# Shaping a nanobody against a Devosia acyl carrier protein

Target, an acyl carrier protein from Devosia: MATPVLEAIKHIVGDTLGLGARSEKLTASTPLLGHVPELDSLAVVQLAMAIEREFDLTIPDEDFGGELFETVGSLVAYVEARTGAALSVTA

Starting nanobody: QVQLVESGGGLVQAGGSLRLSCAASGITSSGYALAWYRQDPGKQRALVARISSDGITNYDDSVKGRFTISRDNAKNTVHLQMNSLKPEDTAVYYCNALDLKRIVDYWGQGTQVTVSS

Predicted structure:
């Protein structure tokens, strides 16, 4: 089941990397860093900035590493923990 | 310190083959993705082929079926076997290593490939 965050992340990834129609093929399991040819070190910074803008987040340095960008799903999980799932945990 | 040194470039007739090599020092097999990029005059570098730390390959559509990327982790080298070369393949080819933890790219100095018709 696609979530609003998943659909937003797919859109941001597709736009940031210039994937065009290929963005429709993205799924939570799609590997990113080291696998997607468009995702180099500069593109990672651009992608992070786009996510921060879209979701009004700040990604602290300790979270900014290769593990965050492993898959589309790792990005989705990160954002959901800070926007949706964190609210449902009633912190 | 990560250092990348390319070799194997040169002049070749269309339809011919070349094998590019890149000697990488200062990397680990599991921590880096390795790639070959090309640069045409007046353009930005473009990915030709990438091999992930776990051996998964990706190719630009224009080279699929003609080029093969491989890595030898014991020797810390990456290779690009270039078959059925076309004049359009003429470019400077760069070796690239992407640090998967720190998200930093390292580049070689490049090797010229020229394909004559």

The site combines target loop residues, including Leu33, Gly34, His35, Pro37 and Asp40, with the helical residues Ser41, Val44, Gly66 and Phe69. At the start, the nanobody's CDR2 loop lies against the target's His35, while CDR3 reaches Leu33 and the helices. Residues are numbered sequentially along each chain, not by an antibody scheme.

Every structure and outcome here is computed, and no binding has been measured. Each candidate is built from the current lead, the best design so far, and compared with it. All mutations are in the nanobody.

## 1. What does valine in place of Leu100 do?

It is predicted to be damaging. Leu100, in CDR3, rests against the target's Leu33, a natural pairing of hydrophobic side chains. With the shorter valine, the model cannot place the nanobody with confidence, so there are no reliable contacts to explain the loss. Leucine stays.

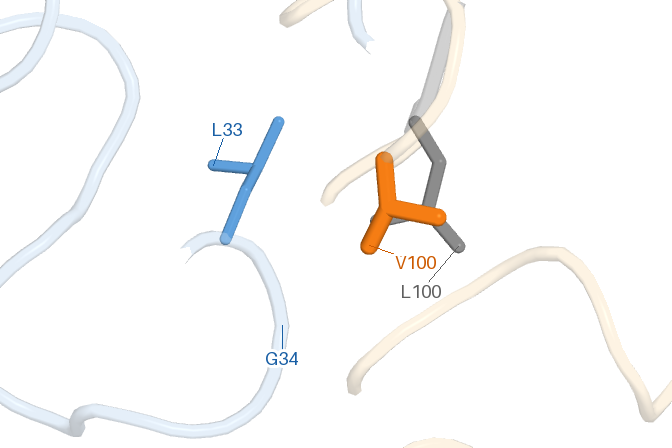
Valine in place of Leu100 near the target's Leu33 and Gly34, with the old side chain gray, the new one orange and target residues blue. In every panel, a dashed line is a polar contact in that particular model; the discussion ignores those that don't recur across predictions.

## 2. How does tryptophan in place of Ile103 fare?

This candidate is less likely to bind, by the model. Ile103, in CDR3, nestles among the target's Leu33, Ser41, Val44, Gly65, Gly66 and Phe69. Tryptophan yields no dependable binding arrangement, perhaps because its rigid double ring is too large for this mostly nonpolar spot. Isoleucine is kept.

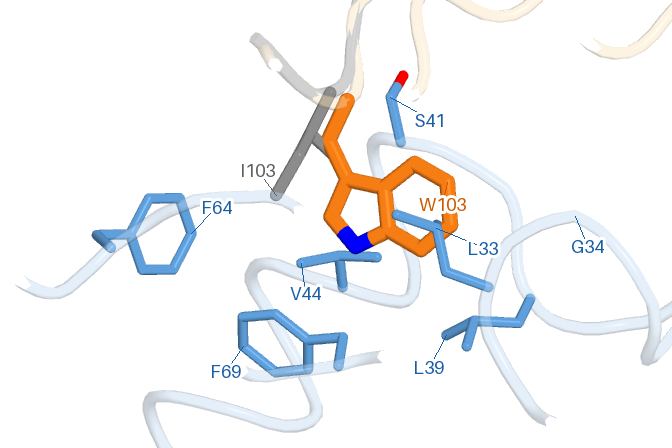
Tryptophan in place of Ile103, laid onto the earlier pose, with the target's Leu33, Val44, Phe69 and nearby residues.

## 3. What happens with asparagine in place of Leu100?

The mutation is computed to be unfavorable and is dropped. Leucine's contact with the target's Leu33 gives way to an uncertain placement of the nanobody. A polar amide is plausibly a poor partner for that hydrocarbon side chain.

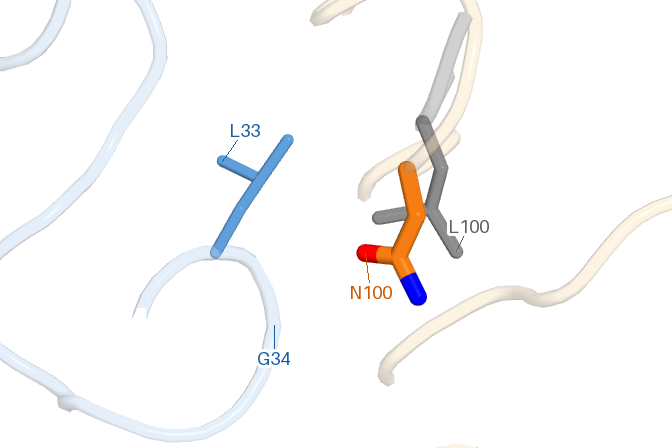
Asparagine in place of Leu100, beside the target's Leu33 and Gly34.

## 4. What about asparagine in place of Asp105?

It is predicted to be harmful. Asp105, in CDR3, hydrogen-bonds to both the side chain and backbone of the target's Ser41, despite lying near the like-charged Asp40. Asparagine would remove that repulsion, yet the model finds no convincing complex. The charged carboxylate may matter more as a hydrogen-bond acceptor than it costs in repulsion. Aspartate stays.

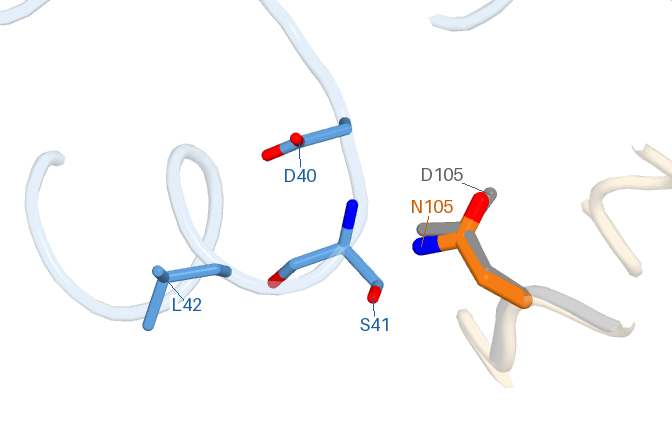
Asparagine in place of Asp105, laid onto the earlier pose, with the target's Asp40, Ser41 and Leu42.

## 5. How does threonine in place of Leu100 compare?

It is predicted to be tolerated, with no real gain. Threonine touches the target's Leu33 as leucine does, possibly through its methyl group. Since the similarly shaped valine does worse, neither size nor hydrophobicity alone explains this position. The starting design remains the current lead.

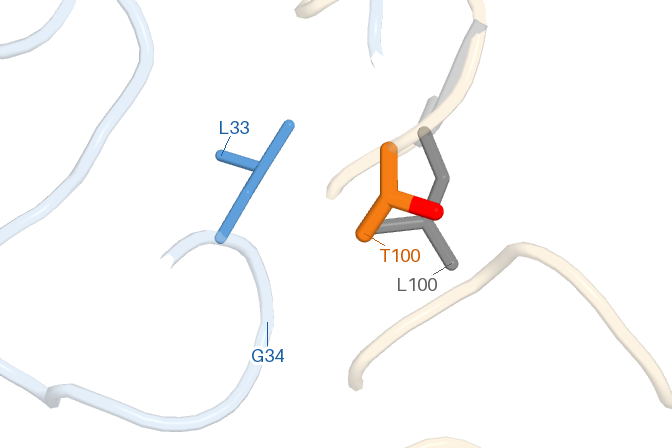
Threonine in place of Leu100, near the target's Leu33 and Gly34.

## 6. What comes of leucine in place of Ile56?

The mutation is predicted to be harmless, though with some doubt. Ile56, in CDR2, leans on the target's His35. The leucine candidate comes out about level overall, but its position on the target is uncertain, so we cannot say whether that contact survives. It is not adopted.

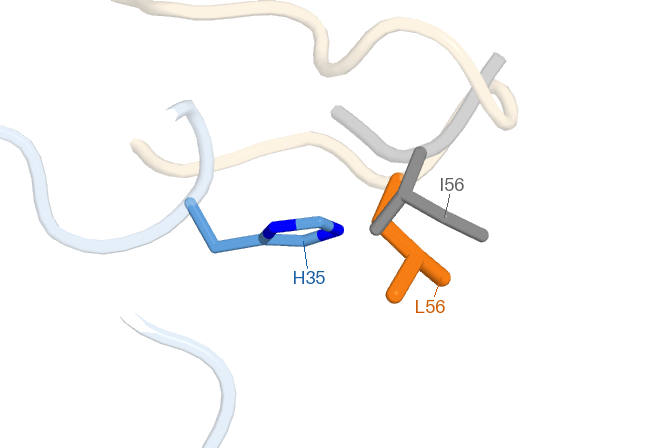
Leucine in place of Ile56, with the target's His35.

## 7. What does isoleucine in place of Ser53 do?

It is predicted to be highly advantageous, and this candidate becomes the current lead. Ser53, in CDR2, has no lasting contact with the target. Isoleucine lies against the target's Gly34 and His35, and its backbone hydrogen-bonds to that of Gly34. Glycine leaves the main chain exposed, which probably lets a branched hydrophobic group settle close.

The wider interface shifts too. The nanobody's Arg50 now touches the target's Pro37, hydrogen-bonds to its backbone and forms a salt bridge with the target's Asp40. Framework residue Leu47 leaves Pro37, and Asp105 loses its bond to the backbone of the target's Ser41.

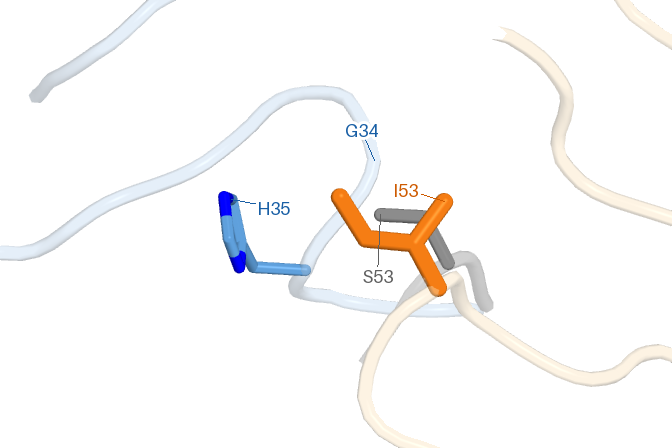
Isoleucine in place of Ser53 at the target's Gly34 and His35, with the old binder laid onto the new pose.

## 8. How does valine in place of Leu100 fare in this background?

It is computed to be unfavorable. Leu100 now touches both Leu33 and Gly34 of the target, and valine does the same, so the contacts do not account for the decline. The current lead keeps leucine.

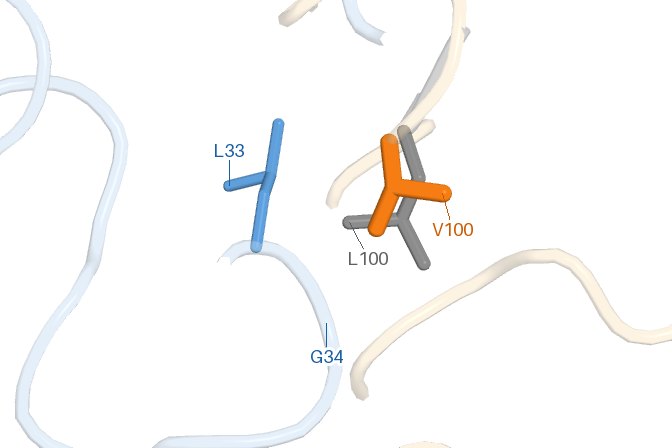
Valine in place of Leu100, alongside the target's Leu33 and Gly34.

## 9. What happens with leucine in place of Ile53?

The model makes this candidate less likely to bind. Leucine preserves the backbone hydrogen bond to the target's Gly34 but loses the packing against Gly34 and His35. The two side chains are isomers, which suggests that shape matters: isoleucine branches nearer the backbone and may fit this loop more closely. Ile53 stays.

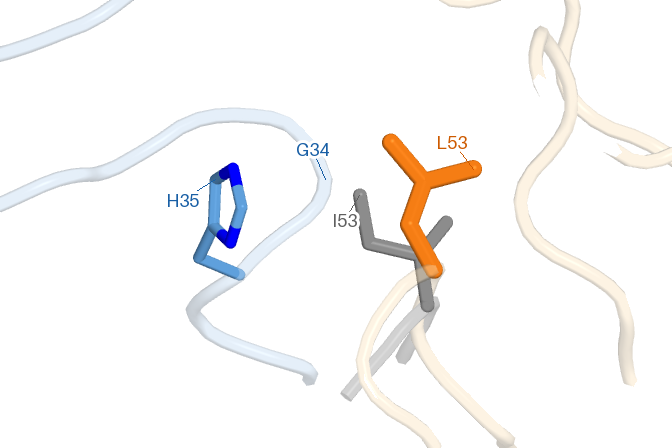
Leucine in place of Ile53, next to the target's Gly34 and His35.

## 10. What about threonine in place of Ser52, serine in place of Ile53 and aspartate in place of Asn58?

Together these CDR2 mutations are predicted to be harmful, and none is kept. Thr52 extends serine's contact with the target's His35 to Gly34 and Pro37, while Asp58 meets Pro37 as asparagine does. Ser53, however, only grazes Gly34, without isoleucine's hydrogen bond or packing, and the nanobody's Asp54 slips off His35. Losing isoleucine is a likely cause given candidate 7, but the other two mutations may contribute.

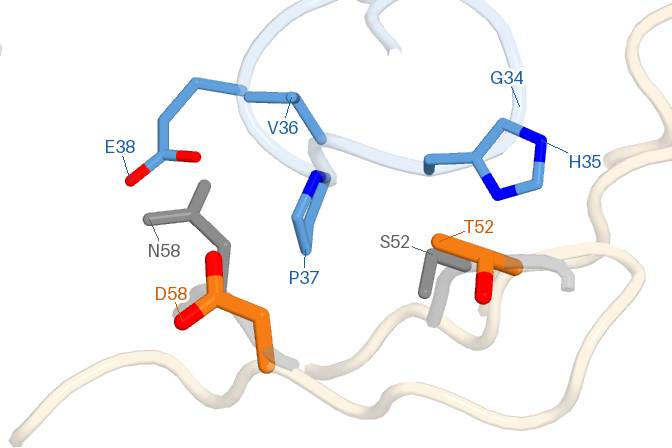
Threonine in place of Ser52 and aspartate in place of Asn58, with the target's Gly34 through Glu38.

## 11. How does leucine in place of Ile56 fare in this background?

It is predicted to be helpful, giving a new current lead. Position 56 now faces the target's Pro37, whose nonpolar ring suits either side chain, and both touch it. The salt bridge between the nanobody's Arg50 and the target's Asp40 disappears, so the contacts offer no clear reason for the gain. Compared with candidate 6, this shows that a mutation's effect can depend on its surroundings.

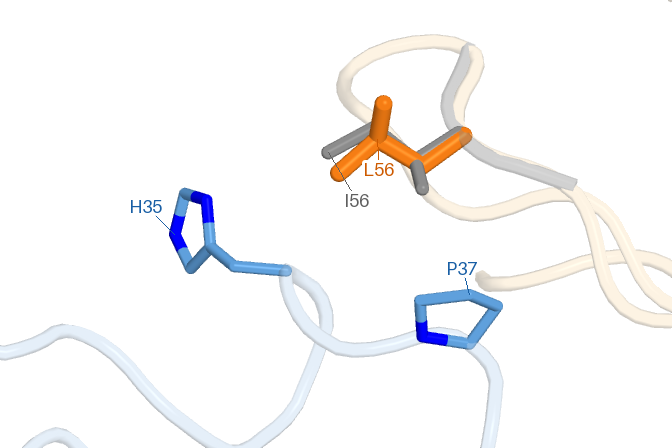
Leucine in place of Ile56, near the target's His35 and Pro37.

## 12. What does glutamate in place of Asp54 do?

It is predicted to be severely damaging and is set aside. Both acids, in CDR2, touch the target's His35 and hydrogen-bond to it. Elsewhere, Arg50 loses its bond to the backbone of the target's Pro37 and Ile53 lifts off Gly34, although Ile103 gains contact with Ser41. Glutamate's extra methylene may hold His35 only by pushing the rest of CDR2 out of position.

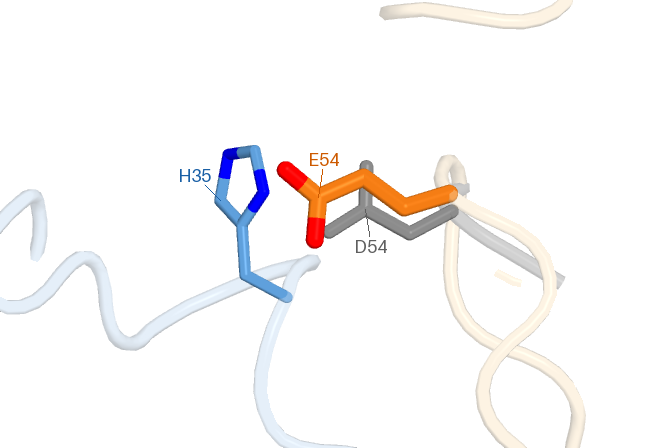
Glutamate in place of Asp54, with the target's His35.

## 13. What comes of threonine in place of Ile53?

This candidate is far less likely to bind, by the model. Threonine keeps none of isoleucine's hold on the target's Gly34 and His35. Arg50 also loses its hydrogen bond to the target's Pro37, and Asp54 its packing on His35. Threonine branches where isoleucine does but is smaller and polar, so the position seems to need both that shape and hydrophobic bulk. Isoleucine remains.

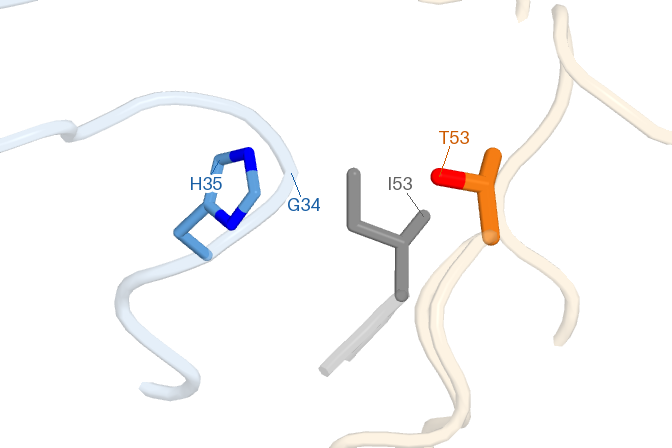
Threonine in place of Ile53, beside the target's Gly34 and His35.

## 14. How do threonine in place of Ser52, arginine in place of Leu56 and isoleucine in place of Leu100 fare?

The combination is computed to be strongly unfavorable and is discarded. Thr52 adds the target's Gly34 and Pro37 to its His35 contact, Arg56 still meets Pro37, and Ile100 still meets Leu33 and Gly34. Arg50 even regains its salt bridge to the target's Asp40. These contacts do not explain the drop, and no single mutation can be blamed.

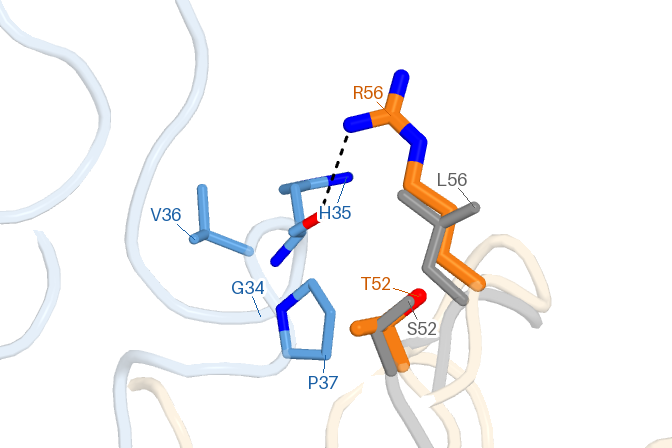
Threonine in place of Ser52 and arginine in place of Leu56, with the target's Gly34 through Pro37.

## 15. What happens with proline in place of Ala33, tyrosine in place of Asn58 and valine in place of Leu100?

The set is predicted to be advantageous, and all three mutations enter the current lead. In CDR1, the nanobody's Pro33 reaches the target's Gly34, whereas alanine has by now no stable contact. Tyr58 keeps asparagine's contact with the target's Pro37 and adds Glu38. Val100 retains the target's Leu33 but gives up Gly34, and the nanobody's Leu98 leaves Asp40.

Proline may stiffen its loop, and aromatic rings often pack well against prolines such as the target's Pro37. The credit cannot be divided, however, and valine alone is unfavorable in both earlier tests.

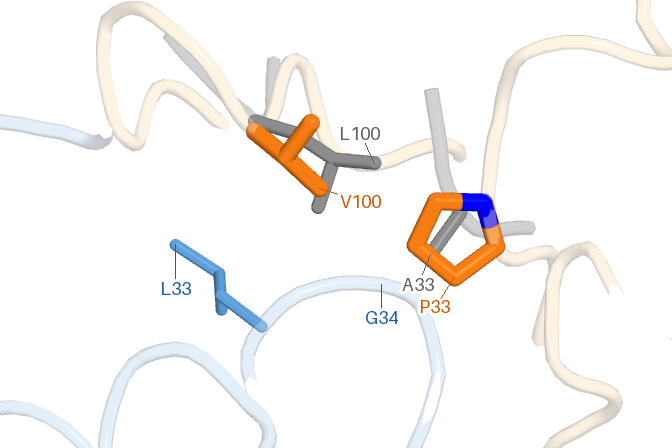
Valine in place of Leu100 and proline in place of Ala33, near the target's Leu33 and Gly34.

## 16. What about alanine in place of Ser52, phenylalanine in place of Asp54 and serine in place of Leu56?

This trio is predicted to be very harmful and is not carried forward. In the current lead, Ser52 touches the target's His35 and Pro37, Asp54 touches and hydrogen-bonds to His35, and Leu56 covers Pro37. With all three replaced, no trustworthy complex emerges. Phenylalanine cannot supply aspartate's hydrogen bond and serine offers less nonpolar surface than leucine, but their individual effects are unknown.

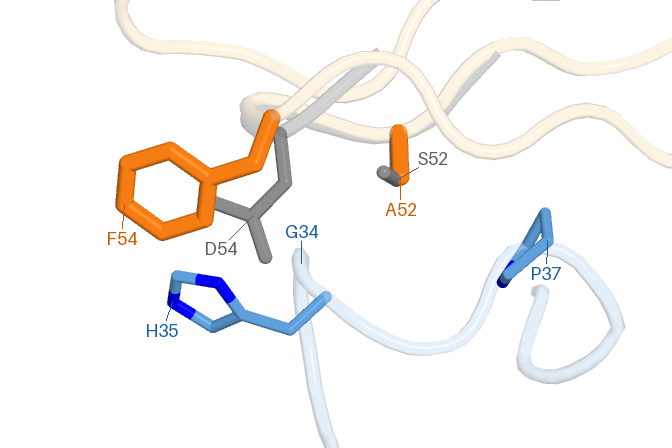
Alanine in place of Ser52 and phenylalanine in place of Asp54, laid onto the earlier pose, with the target's Gly34, His35 and Pro37.

## 17. What does aspartate in place of Tyr58 do?

It is predicted to be tolerated, leaving the current lead unchanged. Tyrosine's packing on the target's Pro37 and Glu38 is replaced by a negative charge near the negative Glu38. Arg50 gains contact with Glu38 and trades packing on the target's Asp40 for a salt bridge. Leu98 returns to Asp40, while the nanobody's Tyr37 loses its hydrogen bond there. These exchanges may roughly cancel, and tyrosine appears not to be essential.

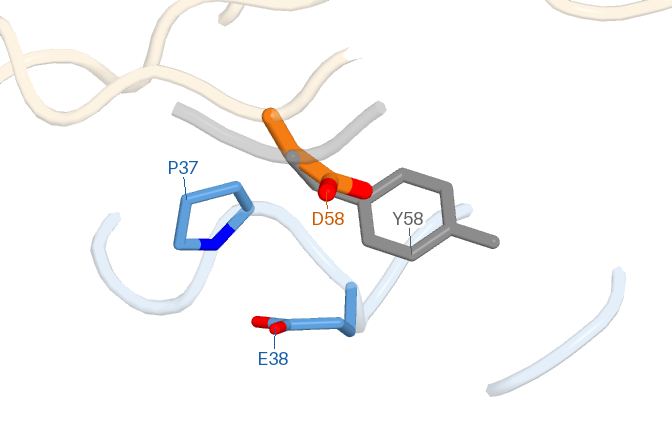
Aspartate in place of Tyr58, with the target's Pro37 and Glu38.

## The resulting design

The best design overall is candidate 15: QVQLVESGGGLVQAGGSLRLSCAASGITSSGYPLAWYRQDPGKQRALVARISIDGLTYYDDSVKGRFTISRDNAKNTVHLQMNSLKPEDTAVYYCNALDVKRIVDYWGQGTQVTVSS

It carries the mutations Pro33, Ile53, Leu56, Tyr58 and Val100. By the model, it is far more likely to bind than the starting nanobody, and its interface is predicted with confidence.

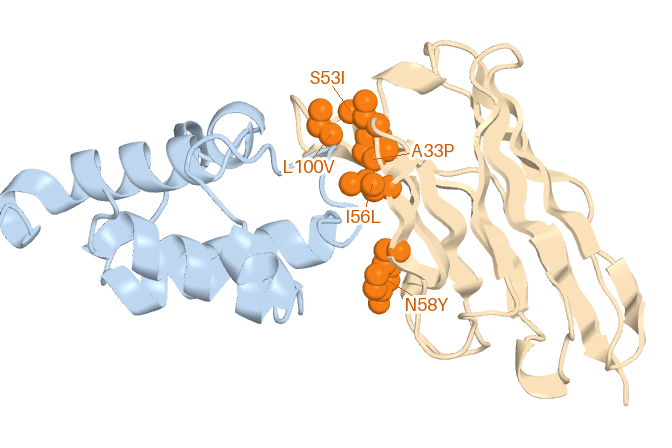
The final complex, with the target pale blue, the nanobody pale orange and side chains that differ from the start as orange spheres.

## What this target wants from a binder

The predictions favor a close fit between CDR2 and the target loop from Gly34 to Pro37. Isoleucine at nanobody position 53 matters most clearly, packing on Gly34 and His35 while making a backbone hydrogen bond. Beside it, the model favors a short acid at 54 to bond with His35 and leucine at 56 against Pro37. Arg50 bonds to the backbone of Pro37, though its salt bridge to the target's Asp40 is dispensable.

In CDR3, the predictions favor an aliphatic Ile103 against the target's Leu33, Val44, Phe64, Gly65, Gly66 and Phe69, and a carboxylate at 105 for the target's Ser41. Lys101 adds a backbone hydrogen bond to Gly66. Position 58 accepts more than one chemistry, while the nanobody's Pro33 and Val100 are supported only as part of a combination.

The model argues against serine, threonine or leucine at 53, glutamate at 54, tryptophan at 103, and asparagine at 100 or 105. Threonine at 52 appears only in unfavorable combinations, a reminder that extra contacts need not mean better predicted binding.